Designing a minibinder against a DinB family protein

The target is a DinB family protein from a Chloroflexota bacterium: MSSRTELLQRLDAVEERLATRASLRVTPGVLTGADPSTGEQWDAGQVWAHLAEFIPYWIEQARLVAAAGVDEPVEFGRTRTDPGRVGAIERDRHQPLTVLWSETHADIEWLRRLLESVDEGSFAARGLHPTLGIMSLERIVDEFLVGHLEEHADQLDELAGDSGTGPR

The starting design is a 75-residue minibinder: SEARRRLRQYEKALEKMRENIKKEGFPDDLIDAVEEELARVEAALASDAPVDIDEHAEAFDALVDRILEEIRRNY

Predicted starting complex, target first:
């Protein structure tokens, strides 16, 4: 099974998980567990605001890397203190869930189209991440898109009480 | 040589990695591990001895994996 096929299967699965969470209420005031390095805790609104923001960001970064080909790595990416990331989370955390899910769902469709269109050889294209150094396109999609979606689906499960207790 | 060229690429990547993980407040033991590998890469570049590029590649990949555990949902 190719990396593309595996990534598309994982994307389909995580899209269903997110659609389920978008249709359910979360108890007000529940927060994620504290981030081990920053202590940060999010409510469901912050998680959904982040989902709506990071998907289009990392799709554009992946497209940039794919266009550069396999020669010299192209600079890409951001770190967790990026003003666009931080600002979008706080700006959008109170938007209606239907709006944030609509944006997220549309962007997942965009990601699916990207994965379907990328030439198999282009998965070896190289980006230069500010913290992680040289990364292949395959690893970028795995870590910053599909796997990133899976991590936040896990957070939403946590906030709903399905995979553990909320923070105390 | 090709090994030395790759080692210079690792040096640049490690310097950026160190700068950013310090700024982001990553755990001290991870910062120390990055500084240790950077020192080994710098020593290898300063030496005429043959470079074991596979050993450095493995060390770099291990550091990347540790950083990813810290950041996967936060980037």
């Amino acid at each position: 099974m190719s990396s593309r096929t595996e990534l598309l299967q994982r994307l389909d699965a995580v899209e269903e998980r997110l659609a389920t969470r978008a249709s359910l209420r979360v108890t007000p005031g529940v927060l994620t567990g504290a981030d081990p390095s920053t202590g940060e805790q999010w409510d469901a609104g912050q998680v959904w605001a982040h989902l709506a923001e990071f998907i289009p960001y990392w799709i554009e970064q992946a497209r940039l890397v794919a266009a550069a080909g396999v020669d010299e790595p192209v600079e890409f990416g951001r770190t967790r203190t990026d003003p666009g990331r931080v600002g979008a989370i706080e700006r959008d955390r109170h938007q209606p869930l239907t709006v944030l899910w609509s944006e997220t769902h549309a962007d997942i469709e965009w990601l699916r189209r990207l994965l379907e269109s990328v030439d198999e050889g282009s998965f070896a294209a190289r980006g230069l991440h500010p913290t992680l150094g040289i990364m292949s396109l395959e690893r970028i999609v795995d870590e910053f898109l599909v796997g990133h979606l899976e991590e936040h689906a896990d957070q939403l499960d946590e906030l709903a009480g399905d995979s553990g207790t909320g923070p105390r | 040589s090709e090994a030395r060229r790759r080692l210079r690429q690792y040096e640049k990547a490690l310097e950026k990695m160190r700068e950013n993980i310090k700024k982001e407040g990553f755990p001290d033991d991870l910062i120390d591990a990055v500084e240790e590998e950077l020192a080994r890469v710098e020593a290898a570049l300063a030496s005429d001895a043959p470079v074991d590029i596979d050993e450095h590649a493995e060390a770099f990949d291990a550091l990347v994996d540790r950083i990813l555990e810290e950041i996967r949902r936060n980037y």

Every structure and outcome described here is a computed prediction, and none is a laboratory measurement.

The first variant combines Met17Gln and Asn74His, and predicted affinity decreases. In the starting binder, Met17 in the first helix packs on target Thr131, while Asn74 in the C-terminal tail hydrogen-bonds to target Asp35 and touches Arg80 and Arg85. The variant cannot be placed reliably on the target, so neither mutation can be singled out.

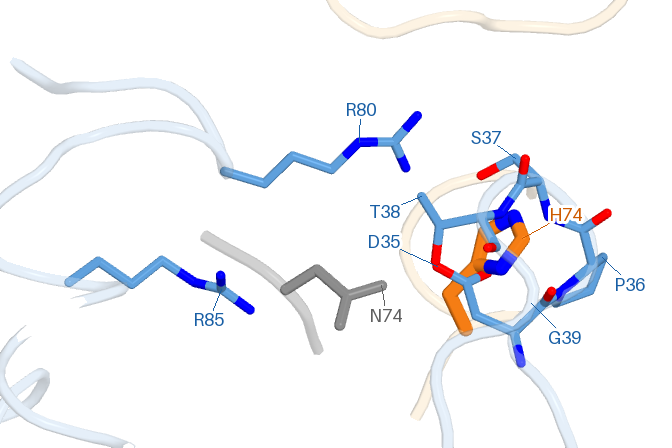
Asn74His laid onto the earlier pose near target Asp35, Arg80 and Arg85, with the old side chain gray, the new one orange and target residues blue. Only one of the repeated predictions is pictured each time, with dashes for its possible hydrogen bonds; the discussion ignores those that don't recur across predictions.

Met17Tyr with Arg72Lys is inferior to the starting design by the score. A rigid aromatic ring replaces the flexible methionine beside target Thr131, and a shorter positive side chain replaces the arginine lying against target Glu151. The ring may fit poorly, but the binding arrangement is too uncertain to tell.

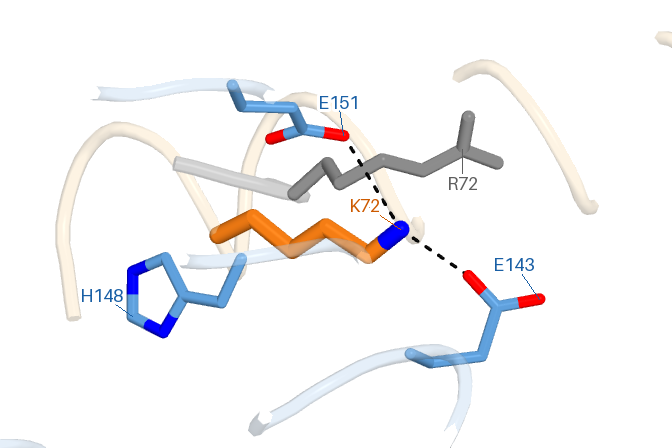
Arg72Lys with target Glu143, His148 and Glu151.

Ala13Glu and Phe60Ala together leave predicted affinity about level. Binder Phe60, in the third helix, rests on target Leu132 and Gly133, and alanine gives up that contact. Binder Ala13 only grazes Gly133, whereas glutamate reaches Leu128, Gly133 and Ile134 and hydrogen-bonds to the Ile134 backbone. The gain may offset the loss, and the starting design remains the best design so far.

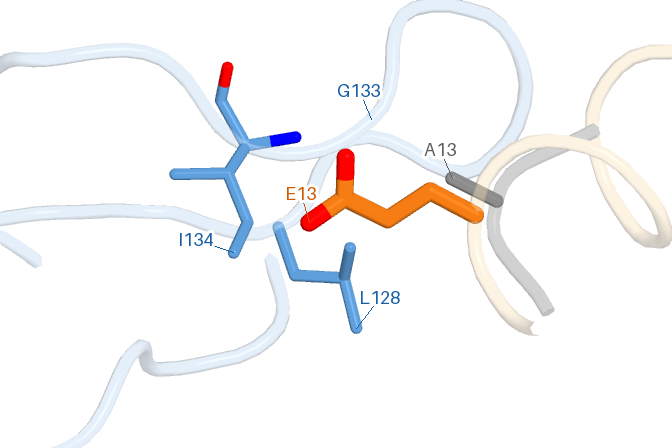
Ala13Glu with target Leu128, Gly133 and Ile134.

With Glu24Gly and Val64Ile, predicted affinity decreases. Binder Glu24 lies against target Thr79 and forms a salt bridge with Arg80, which glycine cannot do. Isoleucine also adds bulk where binder Val64 meets target Leu132. Either could contribute, and the variant has no dependable pose to settle the question.

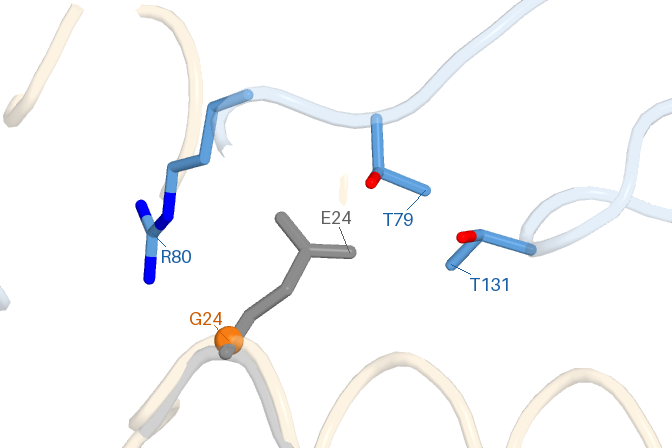
Glu24Gly laid onto the earlier pose near target Thr79, Arg80 and Thr131.

The variant carrying Phe60Val and Tyr75Thr is inferior by the score. Tyr75, the binder's last residue, packs among target Arg78, Thr79, Arg80, His129 and Phe144 and hydrogen-bonds to Thr131. Threonine is probably too short to fill that space, although Phe60 loses its ring at the same time and the new contacts are unresolved.

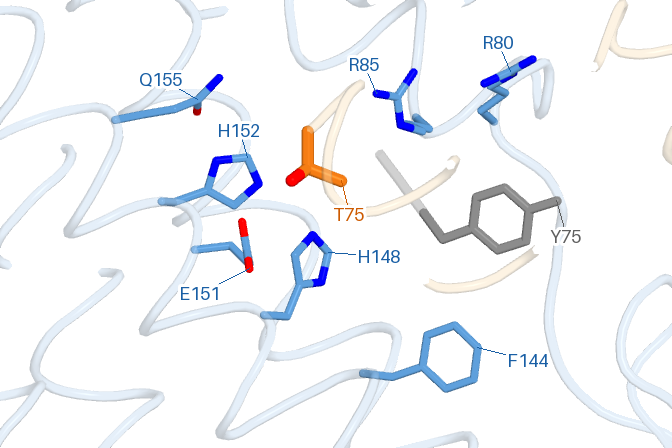
Tyr75Thr laid onto the earlier pose near target Arg80, Arg85, Phe144 and His148.

Glu24Asp plus Gly25Tyr lowers predicted affinity. Aspartate keeps the negative charge but has less reach toward target Arg80. Binder Gly25 makes no lasting contact, though it sits in the loop after the first helix, where glycine's flexibility may help the chain turn. Without a credible pose, both explanations are tentative.

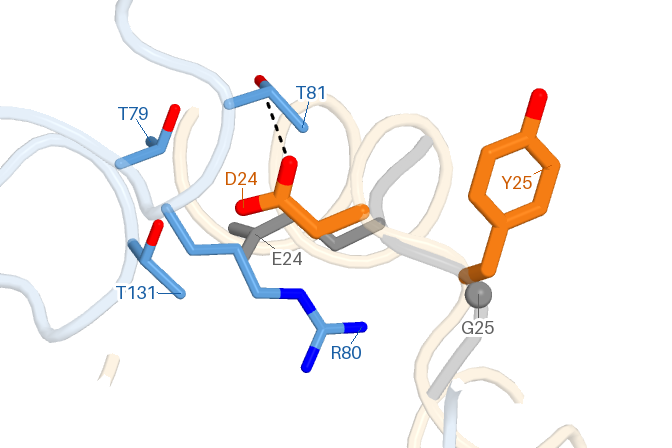
Glu24Asp and Gly25Tyr with target Thr79, Arg80, Thr81 and Thr131.

Phe60His with Arg72Lys brings a large increase in predicted affinity, and this variant becomes the best design so far. Where phenylalanine packs on target Leu132 and Gly133, histidine packs on Gly133 and Ile134 and hydrogen-bonds to the Ile134 backbone. A polar ring plausibly suits this exposed stretch of main chain. Lys72 only brushes target Glu151, so histidine is the likelier source of the gain, though the two are not tested singly. Elsewhere, binder Ala13 gains contact with Ile134 and Val64 with Arg139, while Met17 and Phe26 ease away from Thr131 and Arg80.

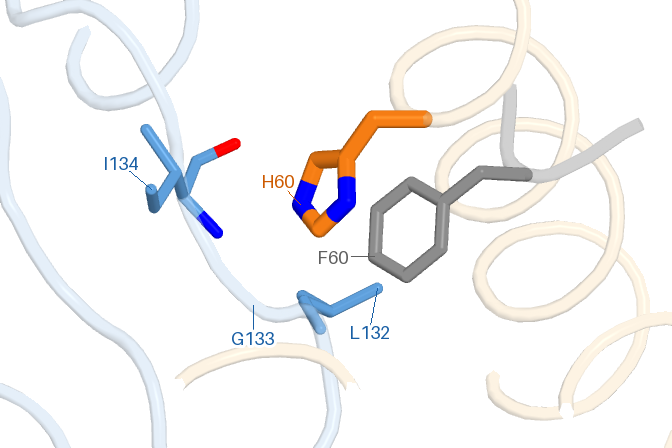
Phe60His with target Leu132, Gly133 and Ile134.

Adding Asn20Met and Asn74Tyr makes little difference by the score. Methionine at binder position 20 still touches target Thr131 but loses the asparagine's hydrogen bond to the Pro130 backbone. Tyr74 retains the hydrogen bond to target Asp35 and the contact with Arg80, and adds packing on Asp35 and Trp42. The extra surface may balance the lost bond. Neither mutation is kept.

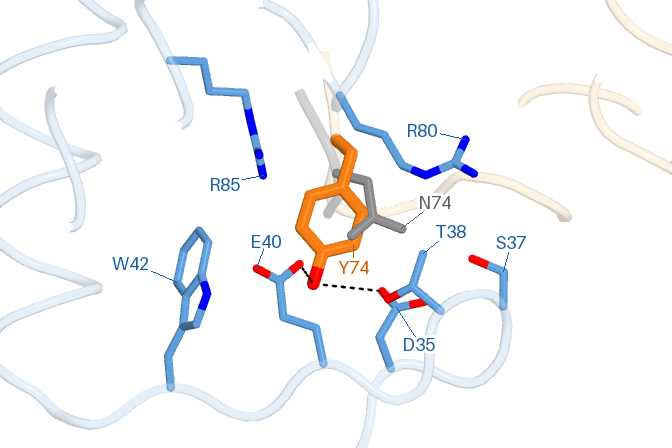
Asn74Tyr with target Asp35, Trp42, Arg80 and Arg85.

Predicted affinity holds roughly steady with Glu24Tyr and Tyr75Trp. Tyr24 packs on target Thr79 in place of the salt bridge to Arg80 and a hydrogen bond to Thr131. Trp75 stays against target His129 and Phe144, trades Arg78 and Thr79 for Leu132, and makes backbone hydrogen bonds to His50, Arg85 and His148. Binder Lys72 gains salt bridges to Glu143 and Glu151, which may help compensate. The variant is set aside.

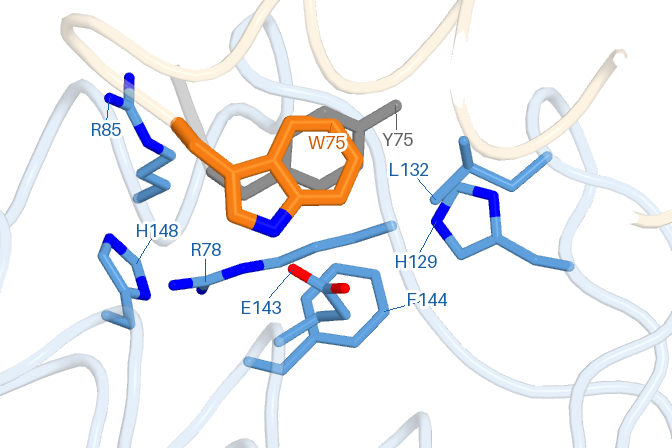
Tyr75Trp with target Arg78, His129, Leu132, Phe144 and His148.

His60Arg with Asp61Lys is far inferior by the score. Arg60 still hydrogen-bonds to the target Ile134 backbone but loses the packing on Gly133 and Ile134, suggesting that the bond alone is not enough. Binder Asp61 only skims target Arg139, and lysine makes no stable contact while bringing a like charge nearby. Binder Tyr10, Lys12 and Val64 also lose contacts, so the damage extends beyond the mutated pair.

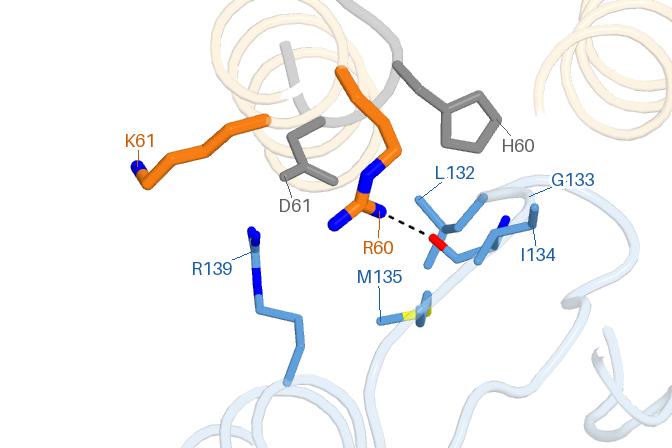
His60Arg and Asp61Lys with target Gly133, Ile134 and Arg139.

Predicted affinity drops sharply with His60Phe and Asp61Glu, and no reliable pose emerges. Restoring phenylalanine removes the side chain's ability to hydrogen-bond to target Ile134, while glutamate merely lengthens the acid near Arg139. Since Lys72 is still present, this supports a role for His60, although a cost from Glu61 cannot be excluded.

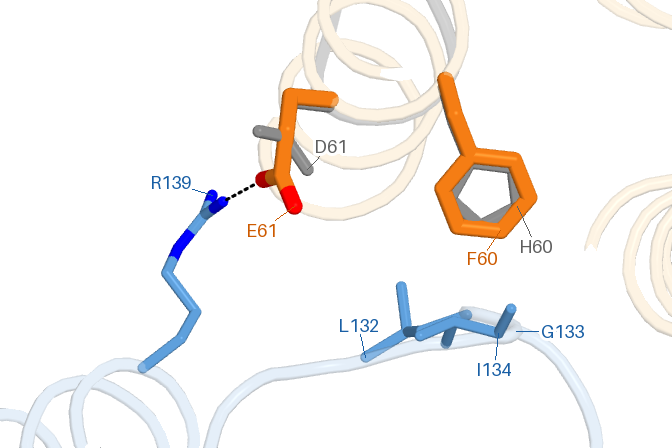
His60Phe and Asp61Glu with target Leu132, Gly133, Ile134 and Arg139.

Arg5Lys and Tyr75Trp give a variant comparable by the score to the best design so far. Binder Arg5 forms salt bridges with target Asp71 and Glu72, and lysine keeps only the first. Trp75 here packs on Phe144 and His148, leaving Arg78, Thr79 and His129. Its contacts differ between the two tryptophan variants, but Phe144 is common to both. These mutations are not carried forward.

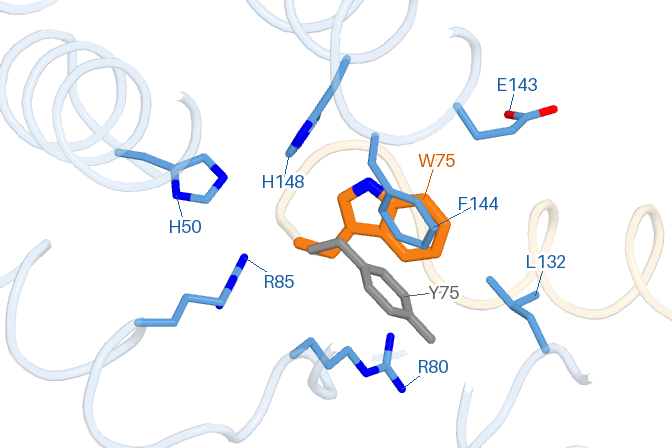
Tyr75Trp with target Arg80, Arg85, Phe144 and His148.

The variant with Val64Thr and Arg73Tyr is superior by the score and takes over as the best design so far. Threonine is close to valine in shape and still packs on target Leu132, no longer touching Arg139, but its hydroxyl adds a hydrogen bond to the Leu132 backbone. In the tail, Tyr73 lies against target Glu151 and His152, where arginine touches Glu151 and Gln155. Both the new bond and the ring's packing are plausible contributors.

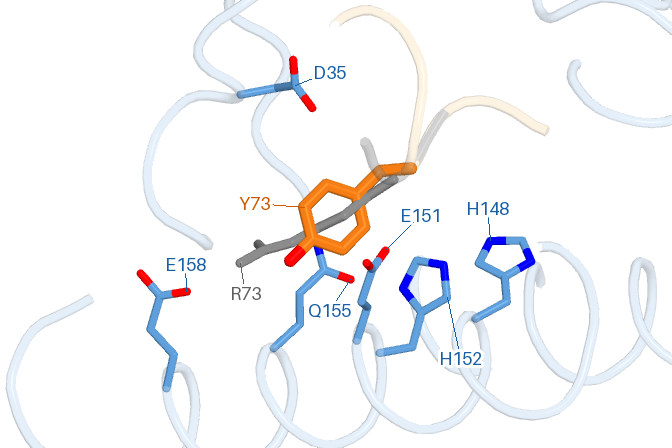
Arg73Tyr with target Glu151, His152 and Gln155.

Phe26Glu with Tyr75Arg leaves predicted affinity essentially unchanged. Binder Phe26 makes only glancing contact with target Arg80 and Thr131, whereas glutamate forms a salt bridge with Arg80. Arg75 gives up much of the tyrosine's packing but stays on target Phe144, touches His148 and pairs with Glu143 and Glu151. Charge pairing may be replacing ring contacts, and the variant is not adopted.

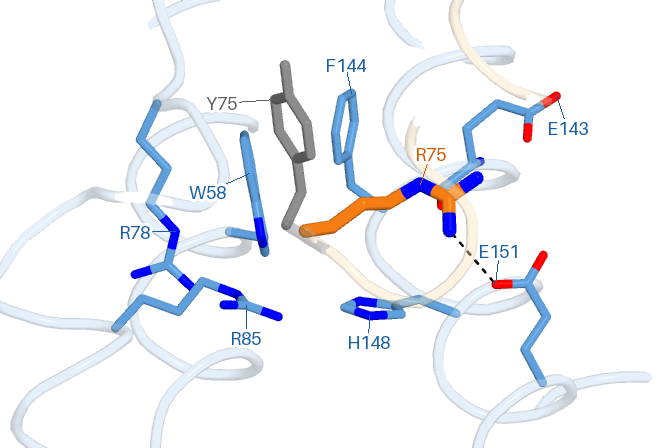
Tyr75Arg with target Glu143, Phe144, His148 and Glu151.

The score shows no clear change for Arg6Lys and Ile67Val. Lysine eases the like-charge encounter between binder Arg6 and target Arg126, but forms no lasting contact. Valine packs on target Thr131 and Leu132 just as isoleucine does, so this site appears to tolerate a smaller hydrophobic group. Arg6 and Ile67 stay.

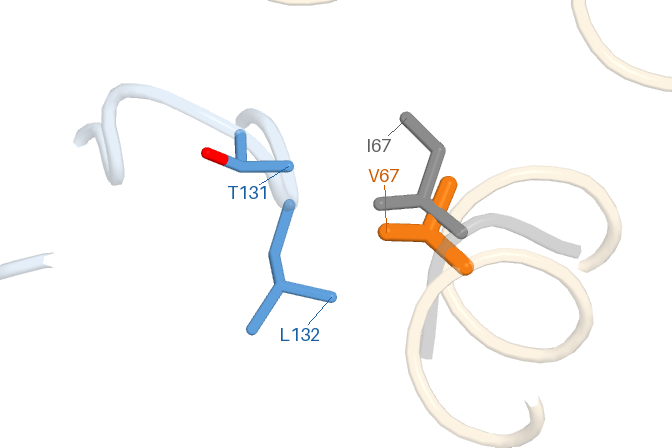
Ile67Val with target Thr131 and Leu132.

With Glu70Phe and Asn74Thr, predicted affinity is much the same. Binder position 70 hydrogen-bonds to target Ser37 through its backbone, and phenylalanine preserves that bond while adding some packing. Thr74 reproduces the asparagine's contact with Arg80 and its backbone bond to Arg85. Bonds made by the main chain may explain the tolerance, and neither mutation is retained.

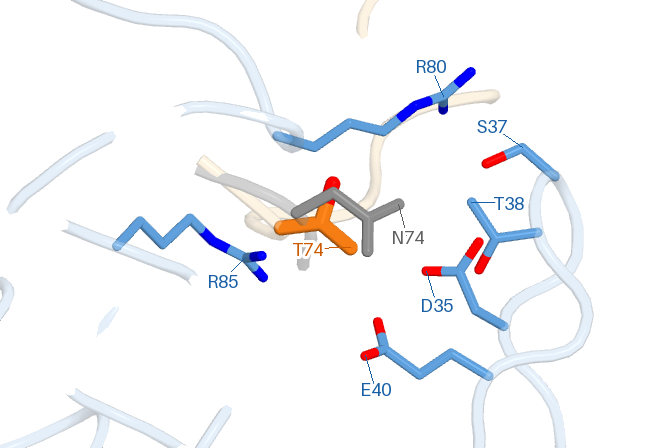
Asn74Thr with target Asp35, Ser37, Arg80 and Arg85.

The best design overall carries Phe60His, Val64Thr, Arg72Lys and Arg73Tyr. It is far superior to the starting design by the score, and its interface is predicted with confidence.

Final sequence: SEARRRLRQYEKALEKMRENIKKEGFPDDLIDAVEEELARVEAALASDAPVDIDEHAEAHDALTDRILEEIKYNY

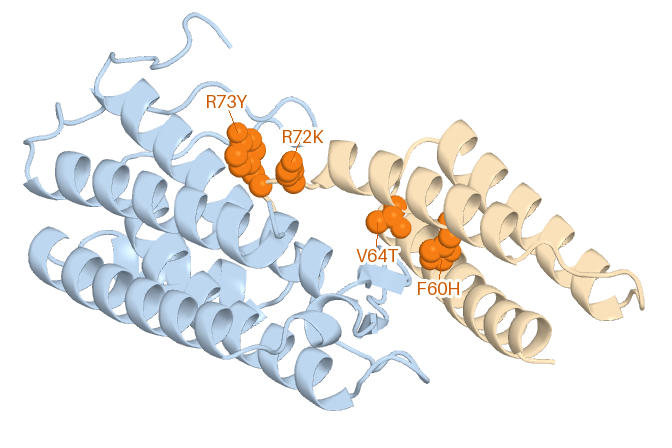
The final complex, with the target pale blue, the binder pale orange and the side chains that differ from the start as orange spheres.

The predictions favor a binder that both packs against the target's Pro130 to Ile134 stretch and hydrogen-bonds to its backbone. Compact polar side chains do this well: histidine at binder position 60, threonine at 64 and asparagine at 20. Hydrophobic residues at 67, 68 and 71 cover target Leu132, while Tyr10 and Ala13 cover Ile134. Around this patch, binder Arg5, Lys16, Glu24 and Asp65 pair with target Glu72, Glu75, Arg80 and Arg139, respectively.

In the tail, the predictions favor tyrosine at binder position 73 against target Glu151 and His152, and a large side chain at 75 that reaches Phe144, with tyrosine, tryptophan and arginine all accommodated. Positions 70 and 74 allow some variety. The changes to avoid are replacing His60 with phenylalanine or arginine, putting lysine at 61, shortening the side chain at 24 or 75, and putting glutamine or tyrosine at 17. Each of these comes from a paired mutation, so the individual effects remain inferences.